# Reshaping a minibinder against a DUF4279 protein

Our starting design is a 63-residue helical minibinder that lies against the strands and a neighbouring loop of its target, a DUF4279 domain-containing protein from Bacteroidota. All structures and binding effects here are model predictions, not experimental findings.

Target: MKYQNLYIDFEPSWETYNKVTEIIGRIPQKHEKSEFDETNEPSTWWLQLLEDEENDIYVDFINVFMDLLEPKFDKLKNIGIEKENILIWLVYEYEQQCALGFNPKELERLGKNGIALNIDCHERRK

Starting binder: GISSAERLKQLLRQLKVAPTDRAILEEALATAQQVAVDYPDDKKIFDDAQLPFFRVQKALRKL

Predicted complex (target, then binder):
Amino acid sequence: MKYQNLYIDFEPSWETYNKVTEIIGRIPQKHEKSEFDETNEPSTWWLQLLEDEENDIYVDFINVFMDLLEPKFDKLKNIGIEKENILIWLVYEYEQQCALGFNPKELERLGKNGIALNIDCHERRK
Amino acid sequence: GISSAERLKQLLRQLKVAPTDRAILEEALATAQQVAVDYPDDKKIFDDAQLPFFRVQKALRKL
């Protein structure tokens, strides 16, 4: 199973959370209180891409997320959200081996914009 | 002994007081990763540890 998360991190605030929804123009994943957050207000806004279990062709998640973000960086900055507050995360739950490759243009796009990509590869456990 | 999830909470509280302490940051990073290892079937706790991992990783890179 592979899934990809876009995280936008900020100081806890429903006001900021709602402004991010308006700026990005997408309905985020439902906010739930984090196990590791002591506040009752959201400190992150996030969107998930899920691969179908029947797996169609490779999901181009870097370009999907960057297409959402690039036209909005100035608006995000105006509400106090810098590029260092944004993270793309790939989770790959593999059965026997984990093999990943990235197009050089996708990597360049992330690097030019200063957007972090984290990867968690772990073996599927029953 | 306490769980990796409880230890991570303790370390994140310590980082509020000492946000640039390398030893605390390094333990927090390893502990956030250990949460992913310890809770593979609890998607909420697994996913919840991603943001602390990222925040600690950023703090370490700035040292």
């Amino acid at each position: 199973m592979k899934y990809q998360n876009l995280y936008i991190d900020f100081e806890p605030s429903w006001e900021t959370y709602n402004k991010v929804t308006e700026i990005i123009g997408r309905i985020p994943q439902k906010h739930e209180k984090s196990e590791f957050d002591e506040t009752n207000e959201p400190s992150t806004w996030w969107l998930q891409l899920l691969e179908d279990e029947e797996n169609d062709i490779y999901v181009d998640f870097i370009n999907v997320f960057m297409d959402l973000l690039e036209p909005k960086f100035d608006k995000l900055k105006n509400i106090g959200i810098e590029k260092e507050n944004i993270l793309i995360w790939l989770v790959y739950e593999y059965e026997q081996q984990c093999a990943l490759g990235f197009n050089p243009k996708e990597l360049e796009r992330l690097g030019k914009n200063g957007i972090a990509l984290n990867i968690d590869c772990h073996e599927r456990r029953k | 002994g306490i769980s990796s999830a409880e230890r991570l909470k303790q370390l994140l509280r310590q980082l509020k007081v000492a946000p640039t302490d390398r030893a605390i940051l390094e333990e927090a990073l390893a502990t956030a990763q250990q949460v992913a290892v310890d809770y593979p079937d609890d998607k909420k706790i697994f996913d919840d540890a991603q943001l602390p991992f990222f925040r600690v990783q950023k703090a370490l890179r700035k040292l």

The binder's helix 3 runs along the target's strands, meeting Tyr7, Leu87, Trp89 and Val91. Helices 1 and 3 together surround the target's loop residue Phe36, and helix 1 forms salt bridges to target Glu35 and Glu38. Each candidate swaps binder residues in the baseline, the best design so far.

## F54Y

Q: Tell me plainly, does F54Y help or harm binding?

A: It is predicted to harm. On helix 3, Phe54 rests on target Leu87, and tyrosine adds target Trp89 and Asn118. But binder Asp47 and Gln50 lose hydrogen bonds, and Phe46 leaves target His122, which may outweigh the gain.

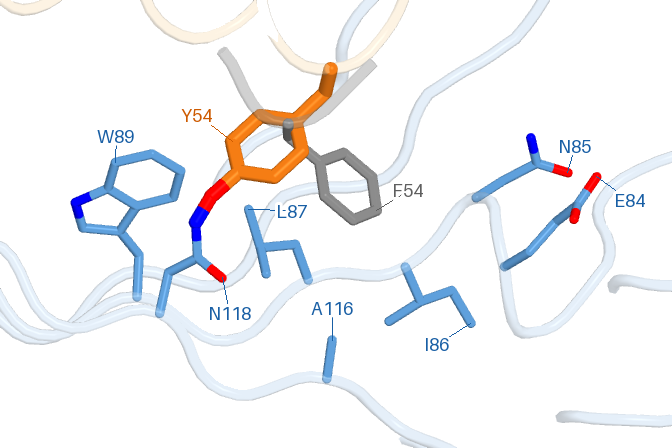
F54Y near target Leu87, Trp89 and Asn118, with the old side chain gray, the new one orange and target residues blue. In every panel, a dashed line is a polar contact in that particular model; the text follows the consensus of the predictions, so the two can differ.

## K43R

Q: So if we introduce K43R, does binding go down?

A: No, it is predicted to hold steady. Either positive side chain leans on target Tyr3 from helix 3. We keep lysine.

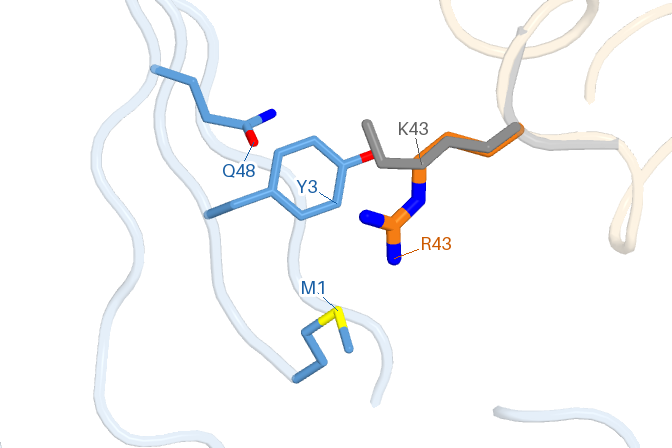
K43R beside target Met1, Tyr3 and Gln48.

## F53Y

Q: Would F53Y hurt how this binder sticks?

A: No real effect is expected. Both rings lie against target Trp89 from helix 3, and the added hydroxyl finds no target partner. Phenylalanine stays.

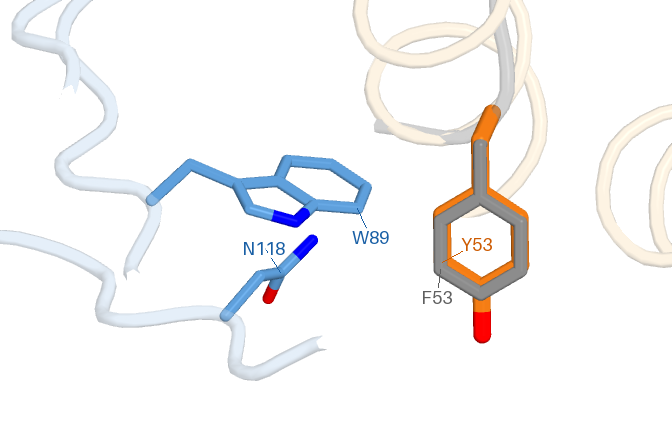
F53Y beside target Trp89 and Asn118.

## L51M

Q: Is L51M enhancing, neutral or detrimental for affinity?

A: Enhancing, by prediction. On helix 3, Leu51 touches only target Thr44, while the longer, flexible methionine also reaches target Tyr7 and Asp9, probably filling the space better. Binder Arg55 gains polar links to target Asp37 and Thr44, though Ala49 eases off target Phe36. Met51 joins the baseline.

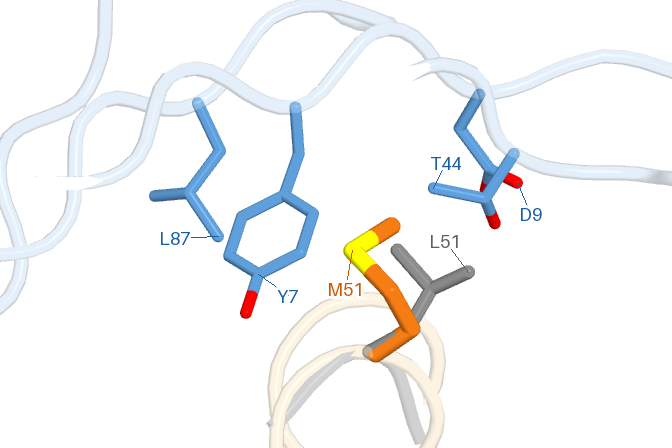
L51M among target Tyr7, Asp9, Thr44 and Leu87.

## F54W

Q: With F54W, would you call the binder stronger or weaker?

A: Neither; its computed binding is comparable. Tryptophan spreads from target Leu87 onto Asp9, Asn85, Ile86 and Trp89 without benefit. Since this larger ring is tolerated, bulk alone seems not to explain tyrosine's result. Phe54 stays.

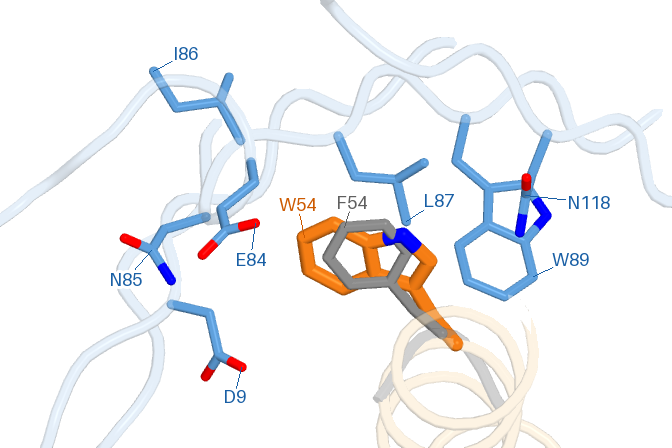
F54W near target Asp9, Asn85, Ile86, Leu87 and Trp89.

## F46Q and K58Y

Q: Plainly, do F46Q and K58Y together help or harm?

A: They harm predicted binding. On helix 3, Gln46 gives up phenylalanine's hold on target Val91 and His122. Tyr58 trades lysine's hydrogen bond to the target Glu84 backbone for contact with target Leu87, Ala116 and Asn118. The binder shifts, and either swap could be responsible.

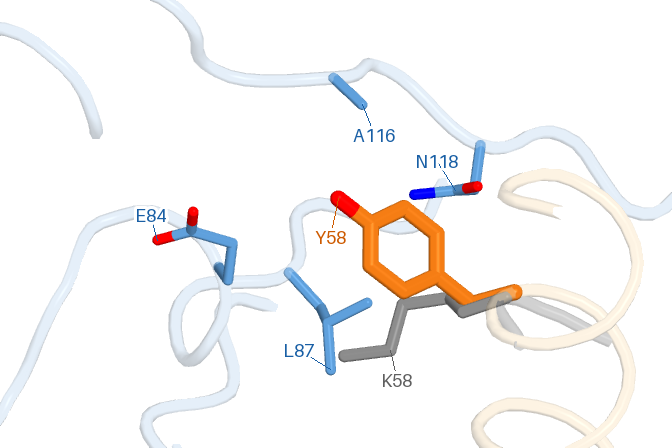
K58Y near target Glu84, Leu87, Ala116 and Asn118, with the old binder laid onto the new pose.

## K58P

Q: If we introduce K58P, does binding go down?

A: Yes, the prediction drops sharply. Proline meets target Leu87 and Trp89 but loses the bond to Glu84. Lacking a backbone NH, it probably distorts helix 3. The binder shifts, and its Gln50 no longer hydrogen-bonds to target Tyr7.

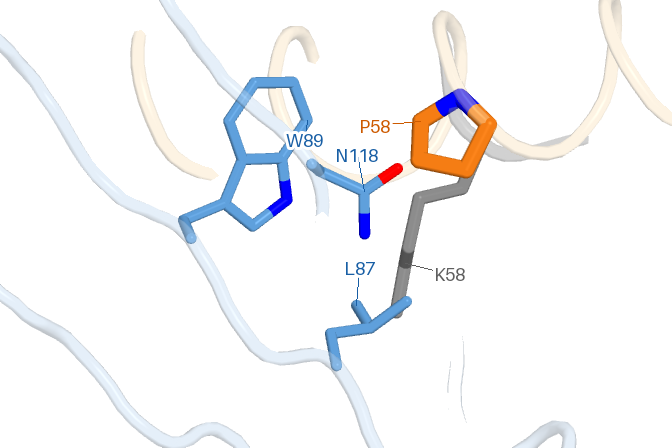
K58P near target Leu87, Trp89 and Asn118, with the old binder laid onto the new pose.

## D48R

Q: Would D48R hurt the binder's grip?

A: Yes, it is predicted to hurt. From helix 3, Asp48 hydrogen-bonds to the backbone of target Glu35. Arginine instead forms salt bridges with target Glu32 and Glu35, but binder Lys9 loses its own bridge to Glu35, and Lys44 lets go of the target Lys33 backbone. Matching the loop's charge apparently does not repay disturbing that network.

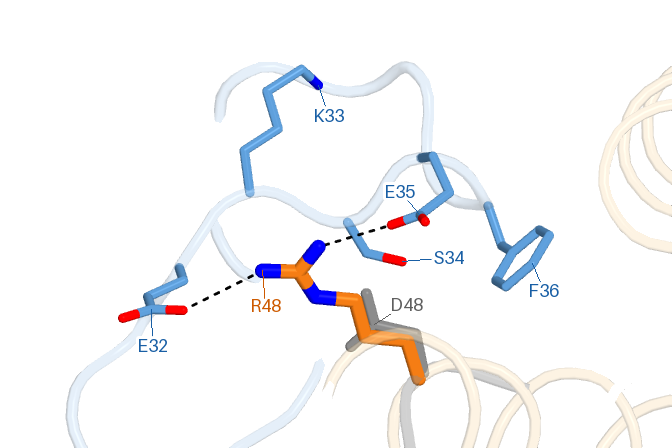
D48R beside the target loop from Glu32 to Phe36.

## P40I and A49V

Q: How would you classify P40I with A49V: enhancing, neutral or detrimental?

A: Enhancing, in the model. In the loop before helix 3, Pro40 touches target Arg125, whereas isoleucine settles on target His122. On helix 3, valine presses against target Phe36, which alanine only grazes. Either nonpolar contact could account for the gain, and both swaps enter the baseline.

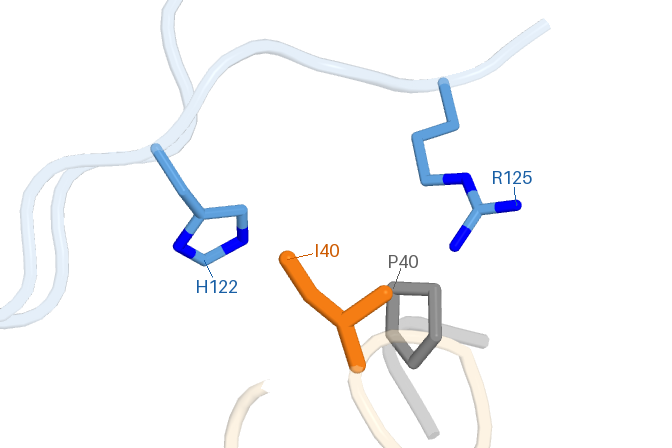
P40I beside target His122 and Arg125.

## K43R on the updated baseline

Q: If K43R were made now, would the binder be stronger or weaker?

A: Much weaker, by prediction, although the same swap was neutral earlier. Lysine only brushes target Tyr3, and arginine brushes target Tyr3 and Gln48. Binder Phe46 loses target Asp120, but such small changes hardly explain the drop.

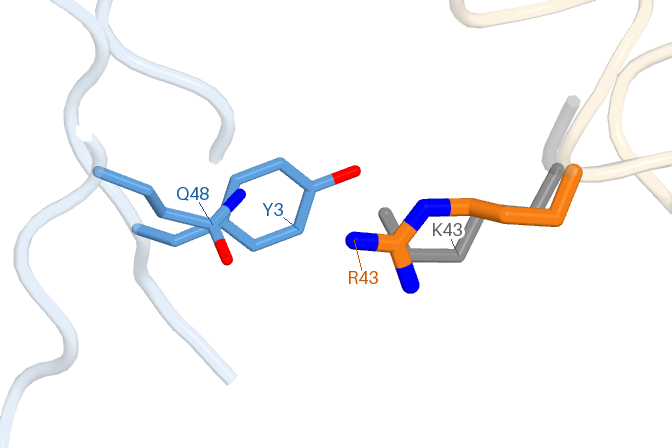
K43R beside target Tyr3 and Gln48.

## Q50H

Q: Tell me plainly, does Q50H help or harm?

A: It is predicted to harm badly. Gln50, on helix 3, nestles against target Tyr7 and Trp89. With histidine, the binder cannot be placed reliably. Perhaps a rigid ring fits poorly where a flexible amide sat.

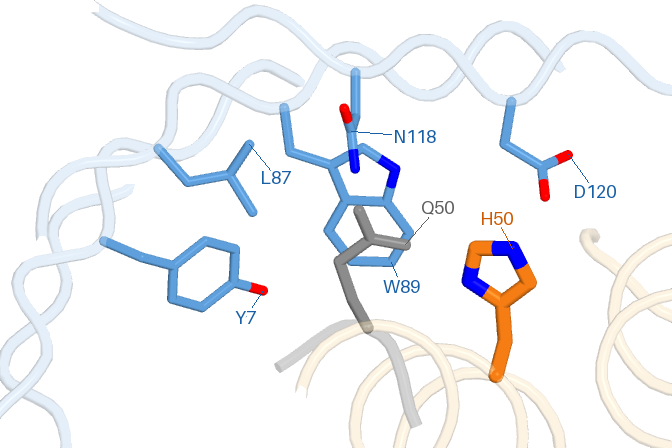
Q50H near target Tyr7 and Trp89, with the variant laid onto the earlier design's pose.

## A5S and K9D

Q: So if we introduce A5S and K9D, does binding go down?

A: Yes, predicted binding falls steeply, leaving no trustworthy pose. In the baseline, both helix 1 positions touch target Phe36, and Lys9 pairs with target Glu35. Aspartate could repel that glutamate, and serine adds polarity beside the ring, but we cannot separate their effects.

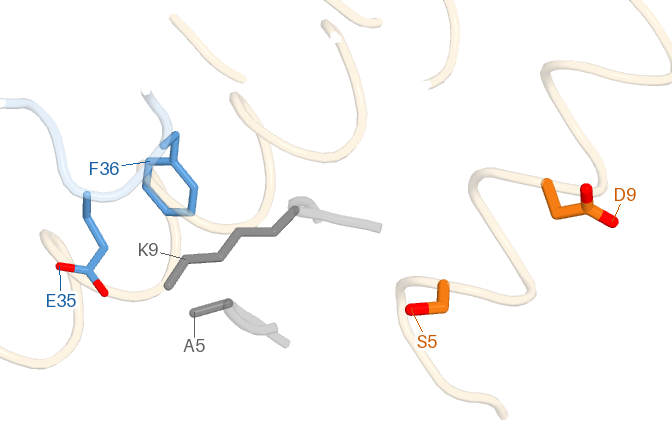
A5S and K9D near target Glu35 and Phe36, with the variant laid onto the earlier design's pose.

## L8W and Q50L

Q: Would L8W with Q50L hurt how the binder sticks?

A: Yes, severe harm is predicted, and the pose becomes uncertain. Tryptophan might crowd target Phe36, where Leu8 of helix 1 sits, while leucine removes the polar amide beside target Tyr7 and Trp89. Either could be the cause.

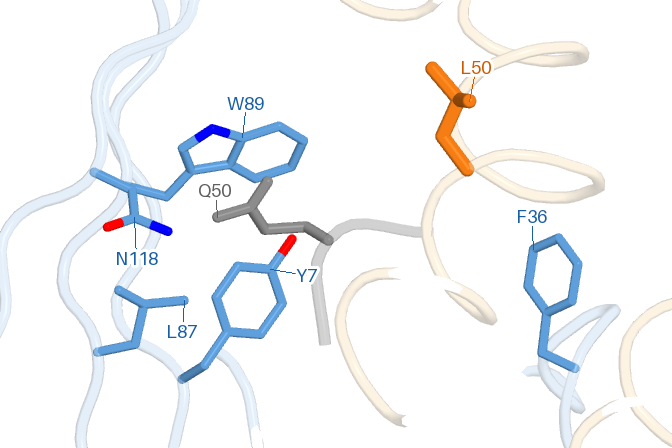
Q50L near target Tyr7 and Trp89, with the variant laid onto the earlier design's pose.

## Q50L and P52L

Q: Is Q50L with P52L enhancing, neutral or detrimental?

A: Strongly detrimental, as computed. Leu50 still meets target Tyr7 and Trp89, and Leu52 touches target Phe36 from helix 3 as proline did. However, binder Asp48 loses target Glu35, and Phe46 loses target His122. Every candidate replacing Gln50 has fared badly, which suggests it matters, though leucine is never tested alone.

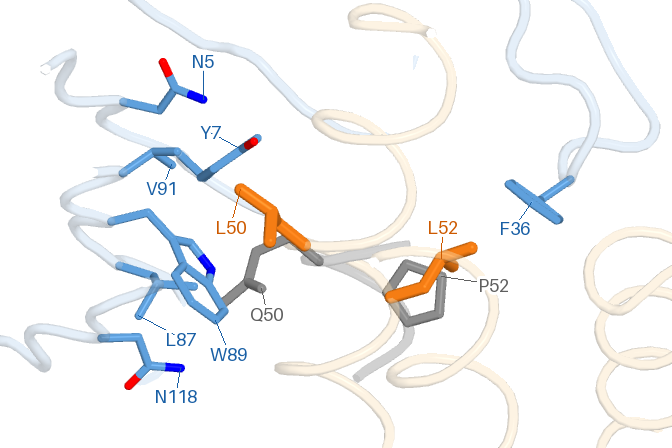
Q50L and P52L near target Tyr7, Phe36 and Trp89.

## I40T and K62L

Q: With I40T and K62L, is the binder stronger or weaker?

A: Neither; the prediction is much as before. Threonine, branched like isoleucine, stays on target His122. At the end of helix 3, Leu62 gives up lysine's salt bridge to target Glu84, while binder Gln57 gains a hydrogen bond to target Asn118. The lost bridge seems dispensable, unless the effects cancel. The baseline stands.

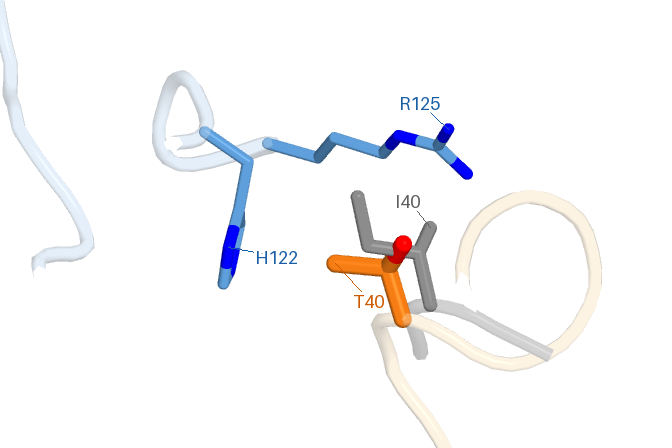
I40T beside target His122 and Arg125.

## D41Y and K58R

Q: Plainly, do D41Y and K58R help or harm?

A: They harm predicted binding greatly, and no dependable pose emerges. Tyrosine removes the charge that pairs the binder's loop residue Asp41 with target Arg125. Arginine keeps the charge of Lys58, which sits by target Glu84. The first change is chemically harsher, but this pair alone cannot assign blame.

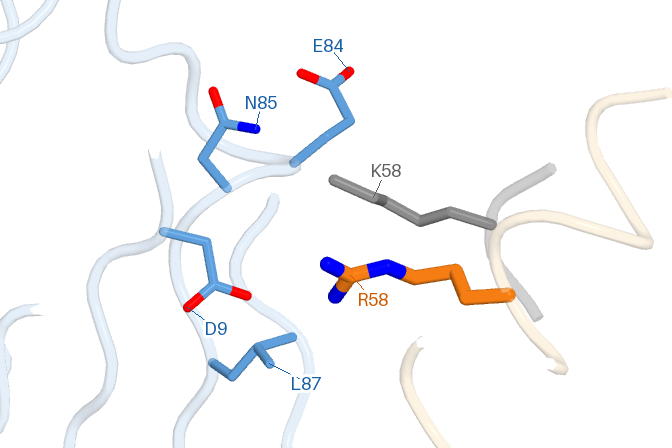
K58R near target Asp9, Glu84, Asn85 and Leu87.

## D47R

Q: So if we introduce D47R, does binding go down?

A: No, it is predicted to go up. On helix 3, Asp47 hydrogen-bonds to target Tyr3. Arginine instead forms a salt bridge with target Glu32 and lies against target Trp46, probably profiting from both charge and length. Unlike Arg48, it reaches Glu32 without costing its neighbours their contacts. Arg47 joins the baseline.

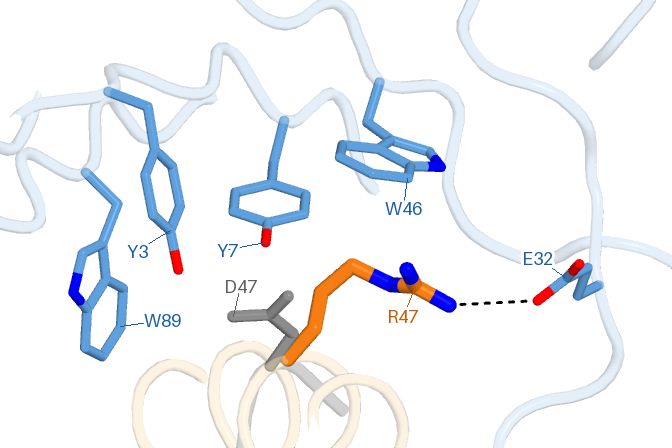
D47R near target Tyr3, Glu32 and Trp46.

## K58R

Q: Would K58R alone hurt binding?

A: No, the model shows no real effect. Arginine keeps the hydrogen bond to the target Glu84 backbone and adds a salt bridge with target Asp9, to no clear benefit. This points to D41Y in the earlier pair, although the baseline has since changed. Lys58 stays.

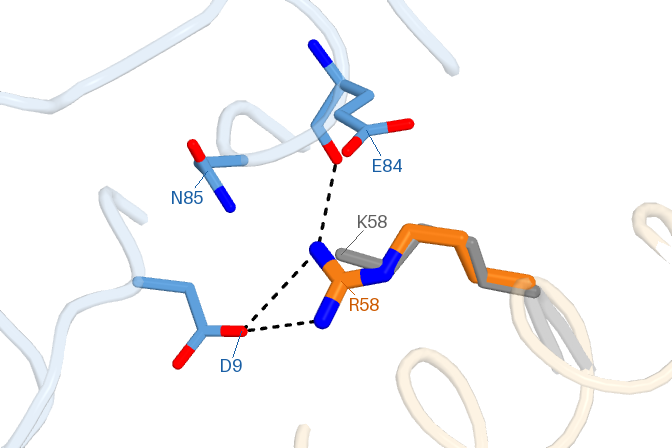
K58R beside target Asp9, Glu84 and Asn85.

## The resulting design

The best design carries P40I, D47R, A49V and L51M. Its modelled interface is confident, and its predicted binding is far better than the start's.

Final binder: GISSAERLKQLLRQLKVAPTDRAILEEALATAQQVAVDYIDDKKIFRDVQMPFFRVQKALRKL

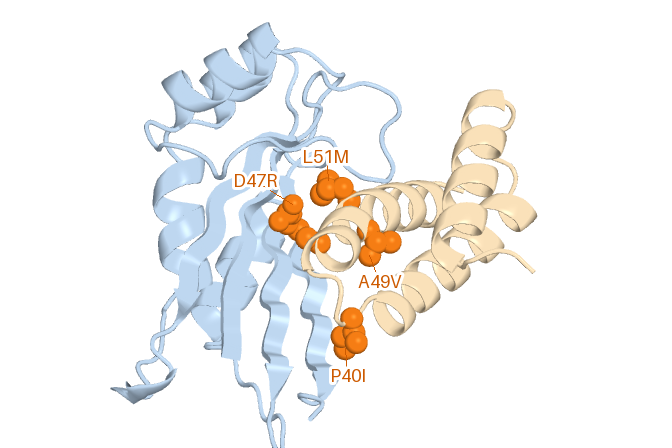
The final complex, with the target pale blue, the binder pale orange and side chains that differ from the start as orange spheres.

## What this target wants

The predictions favor a snug, largely nonpolar cradle for target Phe36, formed by binder Ala5, Leu8, Leu12, Ile45, Val49 and Pro52. Around it, they favor keeping binder Lys9 and Asp48 on target Glu35, with Arg47 reaching target Glu32 and Trp46.

Along the target's strands, they favor binder Gln50 against Tyr7 and Trp89, flexible Met51 against Tyr7 and Asp9, and aromatic rings at binder positions 46, 53 and 54. Binder position 40 accommodates a branched side chain on target His122, position 41 is probably best left acidic, and position 58 takes lysine or arginine.

They disfavor arginine at binder position 48, tyrosine at 54, proline at 58, histidine at 50 and, once the interface has changed, arginine at 43. Above all, they favor new contacts that leave the existing network intact.